The target was a lytic transglycosylase domain-containing protein from Aeromonas.

Target sequence: MKSVVALSVLLALSTSPITQGRDNSQAVQNSLVIDRCVELASVKFRIHSDLLRAILLTEGGGAGARNKNTSNGTYDYGHGQINDVNVPELESHGVTKDALRHDPCTNIGSAAWLLSKHLIRAGQWGVENPNPEKFWKAVGNYHSKTKKYNDIYQRKVWENLQIIQMARMTTQ

Starting nanobody, numbered sequentially along the chain: QVQLQESGGGLVQAGGSLRLSCVASGRSISNYIMVWFRQAPGKERKFVAAIYDENTTYAESVKGRFTISRDNAKNTVHLQMNSLKPEDTAVYYCHSLLGLGFFDYWGKGTQVTVSS

In silico complex, binder last:
Amino acid sequence: MKSVVALSVLLALSTSPITQGRDNSQAVQNSLVIDRCVELASVKFRIHSDLLRAILLTEGGGAGARNKNTSNGTYDYGHGQINDVNVPELESHGVTKDALRHDPCTNIGSAAWLLSKHLIRAGQWGVENPNPEKFWKAVGNYHSKTKKYNDIYQRKVWENLQIIQMARMTTQ
Amino acid sequence: QVQLQESGGGLVQAGGSLRLSCVASGRSISNYIMVWFRQAPGKERKFVAAIYDENTTYAESVKGRFTISRDNAKNTVHLQMNSLKPEDTAVYYCHSLLGLGFFDYWGKGTQVTVSS
Repeated sequence: MKSVVALSVLLALSTSPITQGRDNSQAVQNSLVIDRCVELASVKFRIHSDLLRAILLTEGGGAGARNKNTSNGTYDYGHGQINDVNVPELESHGVTKDALRHDPCTNIGSAAWLLSKHLIRAGQWGVENPNPEKFWKAVGNYHSKTKKYNDIYQRKVWENLQIIQMARMTTQ
Repeated sequence: QVQLQESGGGLVQAGGSLRLSCVASGRSISNYIMVWFRQAPGKERKFVAAIYDENTTYAESVKGRFTISRDNAKNTVHLQMNSLKPEDTAVYYCHSLLGLGFFDYWGKGTQVTVSS
């Protein structure tokens, strides 16, 4: 049986995963699409691709995902779990809610764009030697500006980044 | 499609000032991330400054000397460069991080030369 964690790690690594299925060509194609979307967004927004993968793994989303935030009744969409509060600004850029939900590259590009806004607000976007505290607080702001939830999110993303980078070292 | 046109480059002595402008046409640049990059001969393009809304980020090498600003009414981004040094010599490029298409919009660049 494939665990949700194992599947998420394989997708986050964007390697050609050998899943348990003999007829897994769609899963391989989906993984390659996500990897391409991550690399394109990484280049465009100057976000390290493994950081972006760590955020996507932490969010646990996927194409078509629409998850209700029970605390305020808003929804999170797609791979990056982009919240309703960001939709009006994204729509002003021509991004539809349907594309956010269903199109991997639109969603992943939107996630990188949101992270870039947080990094700019923190003075940490594109800098060669970012301040670790300010940088990771900005990463945590992707999820929440509330210190408690920001700190938890920072730790989760950092842990997933270590998993991704460790897995990359073992395959190379 | 967005077109970006830089201006304001030139030759200046060390310690001098220049103000670069980047006029965008085709679309409003409000709500876009706008960036200045520079490229010295034989080097890769390097980040200089970025602006989103009223928030700014600077490369450490220019912090305190350069100021990025935006005039949404004129669809223009500026880079005020003070206390210029010879190492600031480069072609300066305006760049637009438009929404979620992966098309990069770059200006043609404007040369800044700082003599000692």

Every structure and outcome here reflects a computed view of the interface, not a laboratory measurement.

## Design 1: N55D

We begin in the binder's CDR2, where Asn55 rested against the target's Ile120 and Arg121. With N55D, predicted affinity was much higher, and this design became the incumbent, the best so far and the base for further mutations. Aspartate kept both contacts and added a salt bridge to Arg121, so the gain probably came from matching charge without adding bulk.

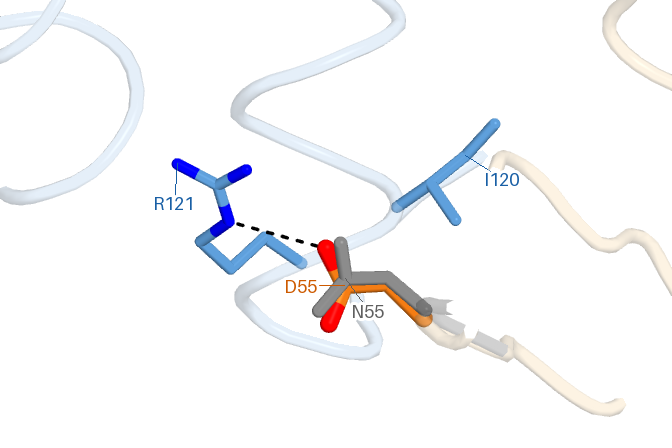
N55D beside Ile120 and Arg121, with the old side chain gray, the new one orange and target residues blue. Only one of the repeated predictions is pictured each time, with dashes for its possible hydrogen bonds; the discussion ignores those that don't recur across predictions.

## Design 2: G99E

In CDR3, Gly99 only grazed the target's Trp113. G99E left predicted affinity about the same, and the incumbent stayed. Glutamate reached target His93 and Val95 and made a backbone hydrogen bond to Lys44, but the cost of partly burying a charge may have offset these contacts.

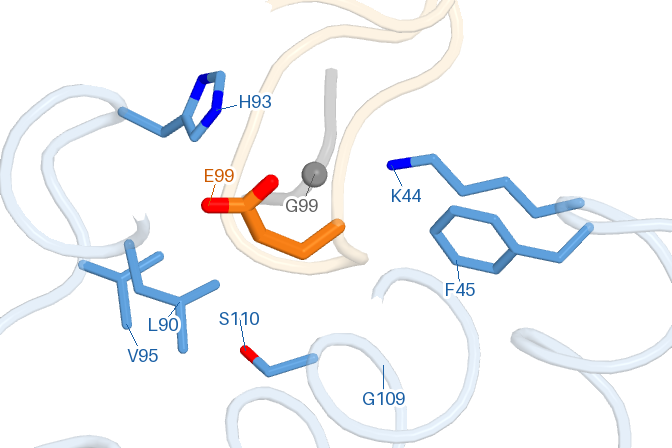
G99E among target residues including Lys44, His93 and Val95.

## Design 3: G99D

G99D put a shorter acid in place of the same glycine near target Trp113. The mutation was computed to be neutral and was not kept. A backbone hydrogen bond to target Lys44 appeared while binder Asp104 lost its salt bridge to that lysine, perhaps an even trade.

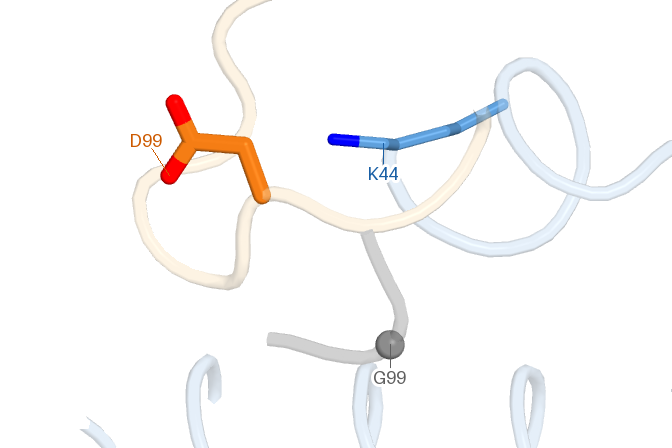
G99D near target Lys44, with the old binder laid onto the new pose.

## Design 4: T57S

Thr57 in CDR2 hydrogen-bonded to the backbone of target Ile120 and lay against Gly123, Gln124 and Trp125. T57S was predicted to strengthen binding and was carried forward. Serine bonded instead to the backbone of those loop residues. Losing a methyl group may have let the hydroxyl settle better in this particular design.

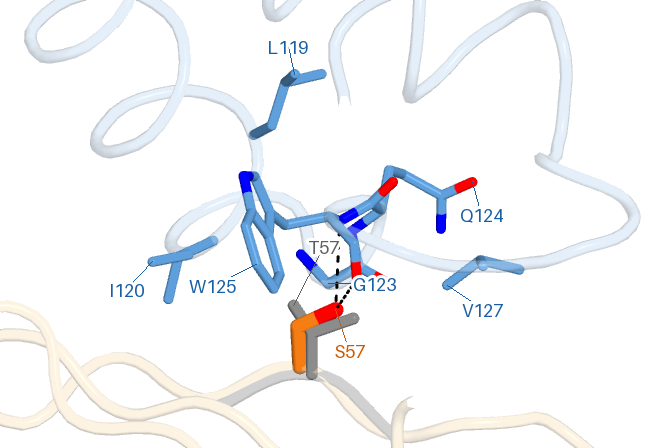
T57S beside target Ile120, Gly123, Gln124 and Trp125.

## Design 5: Y52F

Tyr52, also in CDR2, hydrogen-bonded to target Glu89 and leaned on Lys117 and Ile120. Predicted affinity was lower with Y52F. The ring kept its packing and even reached target Trp113, but the bond to Glu89 was gone, suggesting that the hydroxyl mattered.

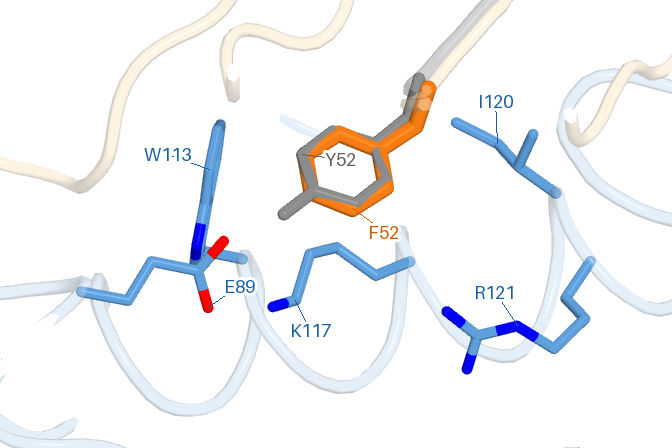
Y52F with target Glu89, Trp113, Lys117, Ile120 and Arg121.

## Design 6: D104W

In the incumbent, Asp104 of CDR3 made only slight contact with target Lys44. D104W was predicted to destabilize the complex greatly. Tryptophan lay against target Val43 and Lys44, but that packing apparently could not replace a small acid near a positive charge.

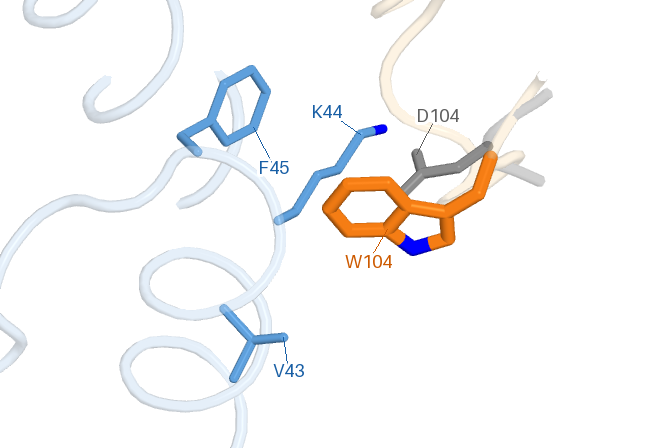
D104W beside target Val43, Lys44 and Phe45.

## Design 7: T56R+A59L

These mutations both fell in CDR2, where Thr56 brushed target Ile120 and Gly123, and Ala59 had no consistent partner. The pair was computed to be unfavorable. Neither new side chain added contacts, although binder Lys46 gained a salt bridge to target Glu128 and binder Leu98 met target His93. The contacts did not explain the loss.

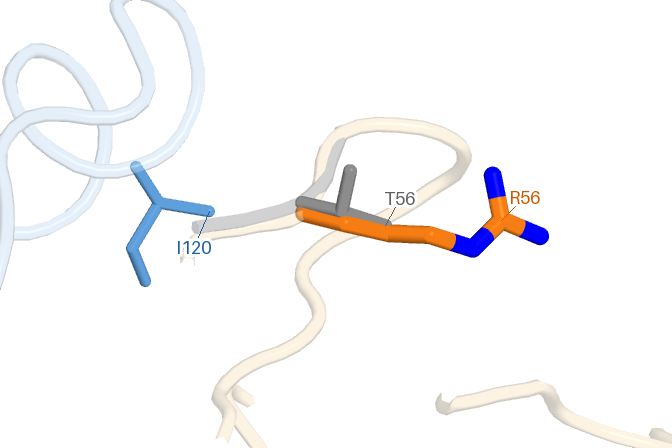
T56R near target Ile120.

## Design 8: V35M

Val35 in CDR1 sat against the target's Trp125. V35M was predicted to weaken binding sharply. Methionine still touched that tryptophan, and binder Phe102 gained contacts with target Phe45 and Gly109. A longer side chain may have disturbed a snug fit, though the contacts showed no clear cause.

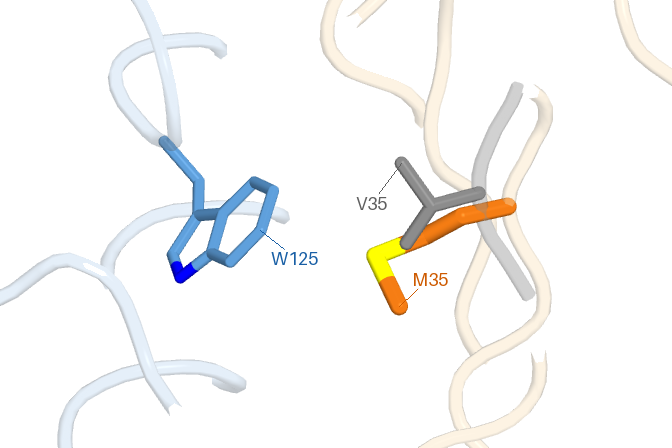
V35M beside target Trp125.

## Design 9: D55F+D104Y

Here aromatics replaced the binder's Asp55, which lay on target Ile120 and Arg121, and its Asp104, which skimmed target Lys44. Predicted affinity was much lower. The rings packed against those same partners; binder Tyr52 gained a hydrogen bond to target Lys117, and binder Leu97 lost its contact with Lys44. Removing acids beside basic residues was the likely cost, though each mutation's share was unknown.

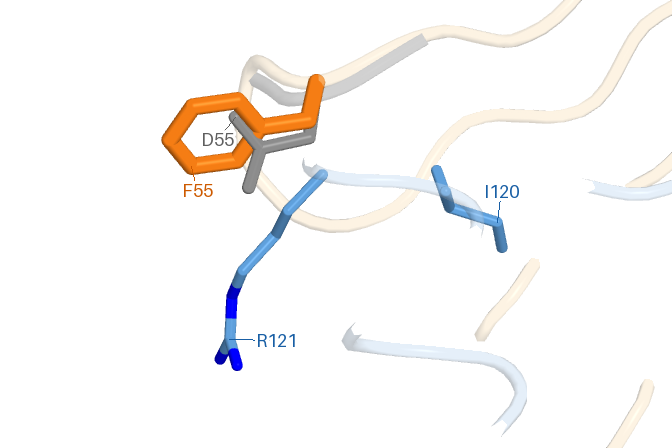
D55F with target Ile120 and Arg121.

## Design 10: I33D+Y52L

Ile33 in CDR1 touched target Ile120, as did binder Tyr52, which also met Lys117 and bonded to Glu89. I33D+Y52L was computed to be strongly unfavorable. No reliable binding arrangement emerged, so new contacts could not be read. Putting a charge against a hydrophobic patch while removing the tyrosine plausibly undermined the site.

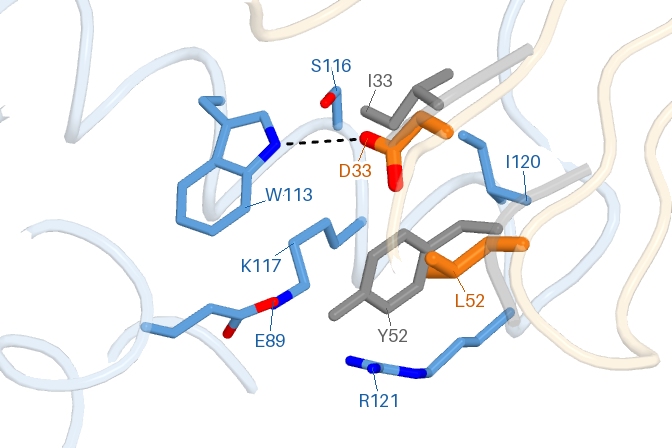
I33D+Y52L with target residues including Glu89, Trp113, Lys117 and Ile120.

## Design 11: Y58T+G99P

Tyr58 in CDR2 just reached target Val127, while Gly99 in CDR3 loosely bordered target Lys44, Phe45, Gly109, Ser110 and Trp113. Together, Y58T+G99P were predicted to stabilize the complex greatly, giving a new incumbent.

Thr58 remained marginal, but Pro99 nestled among target Leu90, His93, Val95, Ser110 and Trp113. Binder Asn31 gained a hydrogen bond to target Ser92, binder Leu97 a backbone bond to Trp113, and binder Leu100 a contact with target Thr106. Proline probably filled a largely hydrophobic pocket and stiffened the loop, although neither mutation was tested alone.

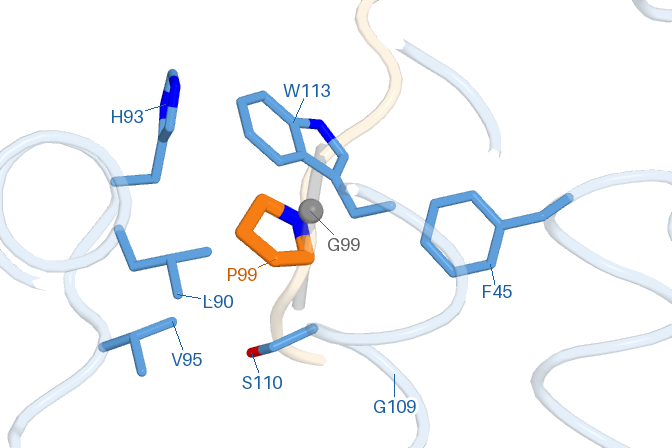
G99P among target residues including Leu90, His93, Val95, Ser110 and Trp113.

## Design 12: S57Y

The binder's Ser57 lay against target Gly123 and Trp125 and hydrogen-bonded to their backbone. With S57Y, predicted affinity was far lower. Tyrosine touched target Gly123 and Val127 but made none of those bonds. Binder Phe47 lost contact with target Gly126, and binder Tyr52 and Asp55 with target Ile120, as though the ring had wedged the surfaces apart.

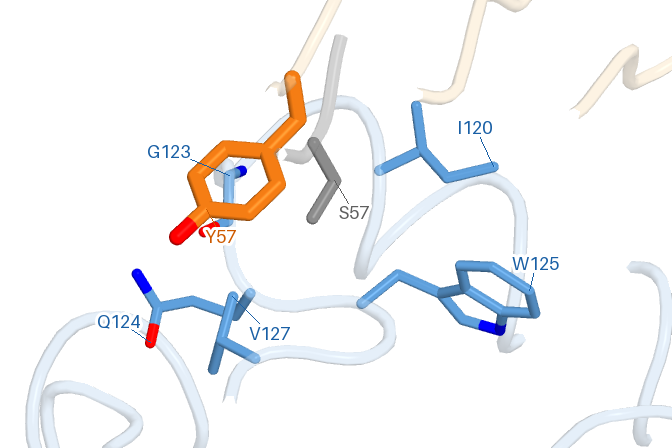
S57Y beside target Ile120, Gly123, Gln124, Trp125 and Val127.

## Design 13: S57T

S57T restored the original threonine where serine had bonded to target Gly123 and Trp125. Predicted binding was essentially unchanged, so serine stayed. Threonine bonded to the backbone of target Ile120, Gly123 and Gln124, while binder Asp55, Gly101 and Phe102 lost contacts. Either small hydroxyl side chain seemed to fit, with serine's earlier advantage apparently depending on the surrounding sequence.

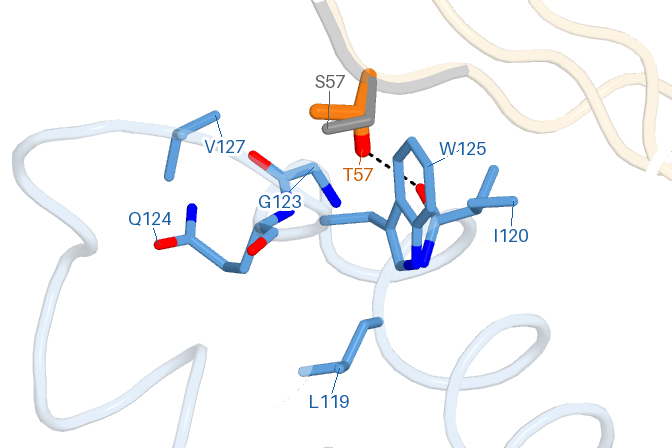
S57T beside target Ile120, Gly123, Gln124 and Trp125.

## Design 14: N31Y+P99W

Asn31 in CDR1 hydrogen-bonded to target Ser92 and His93, and binder Pro99 occupied the pocket by target Trp113. N31Y+P99W was predicted to weaken binding severely. Tyr31 kept only the backbone bond to His93. Trp99 traded proline's partners for target Phe45, Gly109 and a backbone bond to Lys44, while binder Leu97, Leu100 and Gly101 lost backbone bonds. Bulk may have displaced CDR3, though either mutation could have contributed.

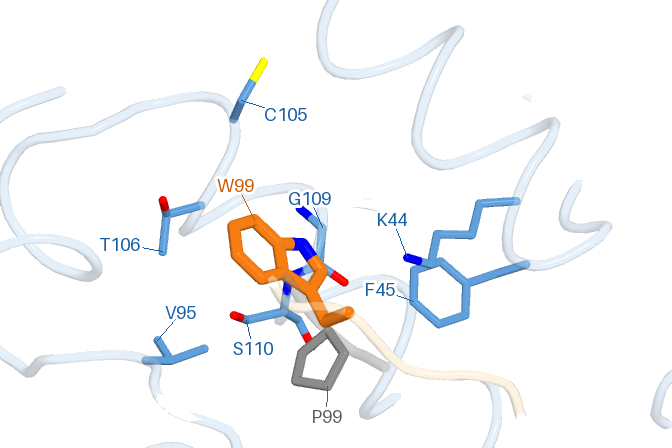
P99W among target residues including Lys44, Phe45, Val95 and Gly109.

## Design 15: L100I

Leu100 in CDR3 made a backbone hydrogen bond to target Lys44 and touched Gly94, Val95 and Thr106. L100I was computed to make little difference and was not retained. Isoleucine kept all but the Val95 contact, and binder Phe102 left target Leu40, suggesting some tolerance for a change of shape.

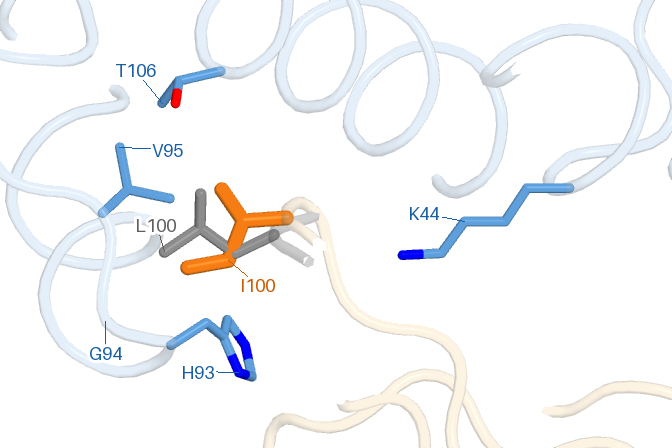
L100I with target Lys44, His93, Gly94, Val95 and Thr106.

## Design 16: T58M

The binder's Thr58 had only a glancing contact with target Val127. Predicted affinity held steady with T58M, and the incumbent remained. Methionine was just as peripheral, which probably explained the indifference.

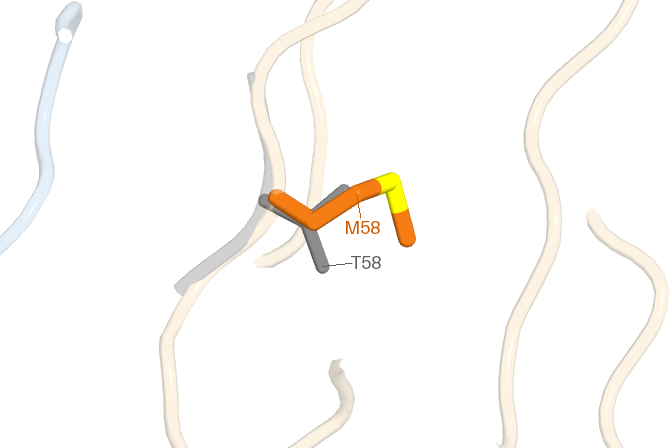
T58M, with no target residue close enough to be drawn.

## The final design and its lessons

The best design was design 11, carrying N55D+T57S+Y58T+G99P. Its predicted affinity was much higher than the starting nanobody's, and its interface was modelled with confidence.

Final sequence: QVQLQESGGGLVQAGGSLRLSCVASGRSISNYIMVWFRQAPGKERKFVAAIYDEDTSTAESVKGRFTISRDNAKNTVHLQMNSLKPEDTAVYYCHSLLPLGFFDYWGKGTQVTVSS

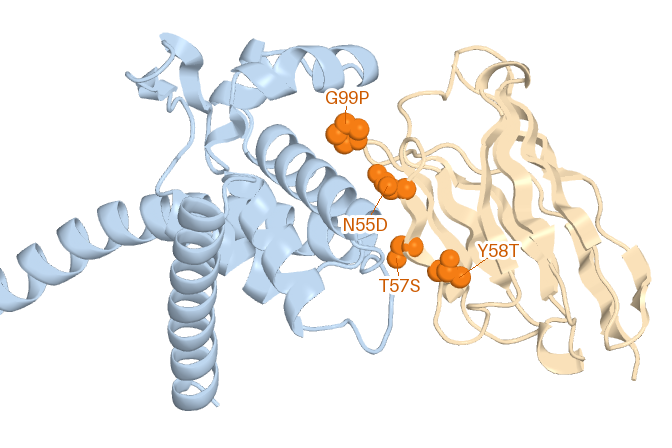
The whole final complex, with the target pale blue, the binder pale orange and side chains that differ from the start as orange spheres.

So what did this target want? In the binder's CDR2, the predictions favored an aspartate at 55 facing target Arg121, a tyrosine at 52 reaching target Glu89, and a small hydroxyl side chain at 57 against the target loop from Gly123 to Trp125. In CDR3 they favored a compact proline at 99, introduced alongside Thr58, with leucine or isoleucine at 100 and an aspartate at 104. That acid and the CDR3 backbone both engaged target Lys44. In CDR1, the best design kept hydrophobic Ile33 and Val35 against target Ile120 and Trp125, respectively, and Asn31 bonded to target Ser92.

The predictions argued against large side chains at binder positions 35 and 57, aromatics at 104, and losing the hydroxyl at 52. From paired mutations only, they also cautioned against a charge at 33 and aromatics at 31, 55 or 99. Overall, they favored matched charges and compact side chains that preserved backbone hydrogen bonds over added bulk.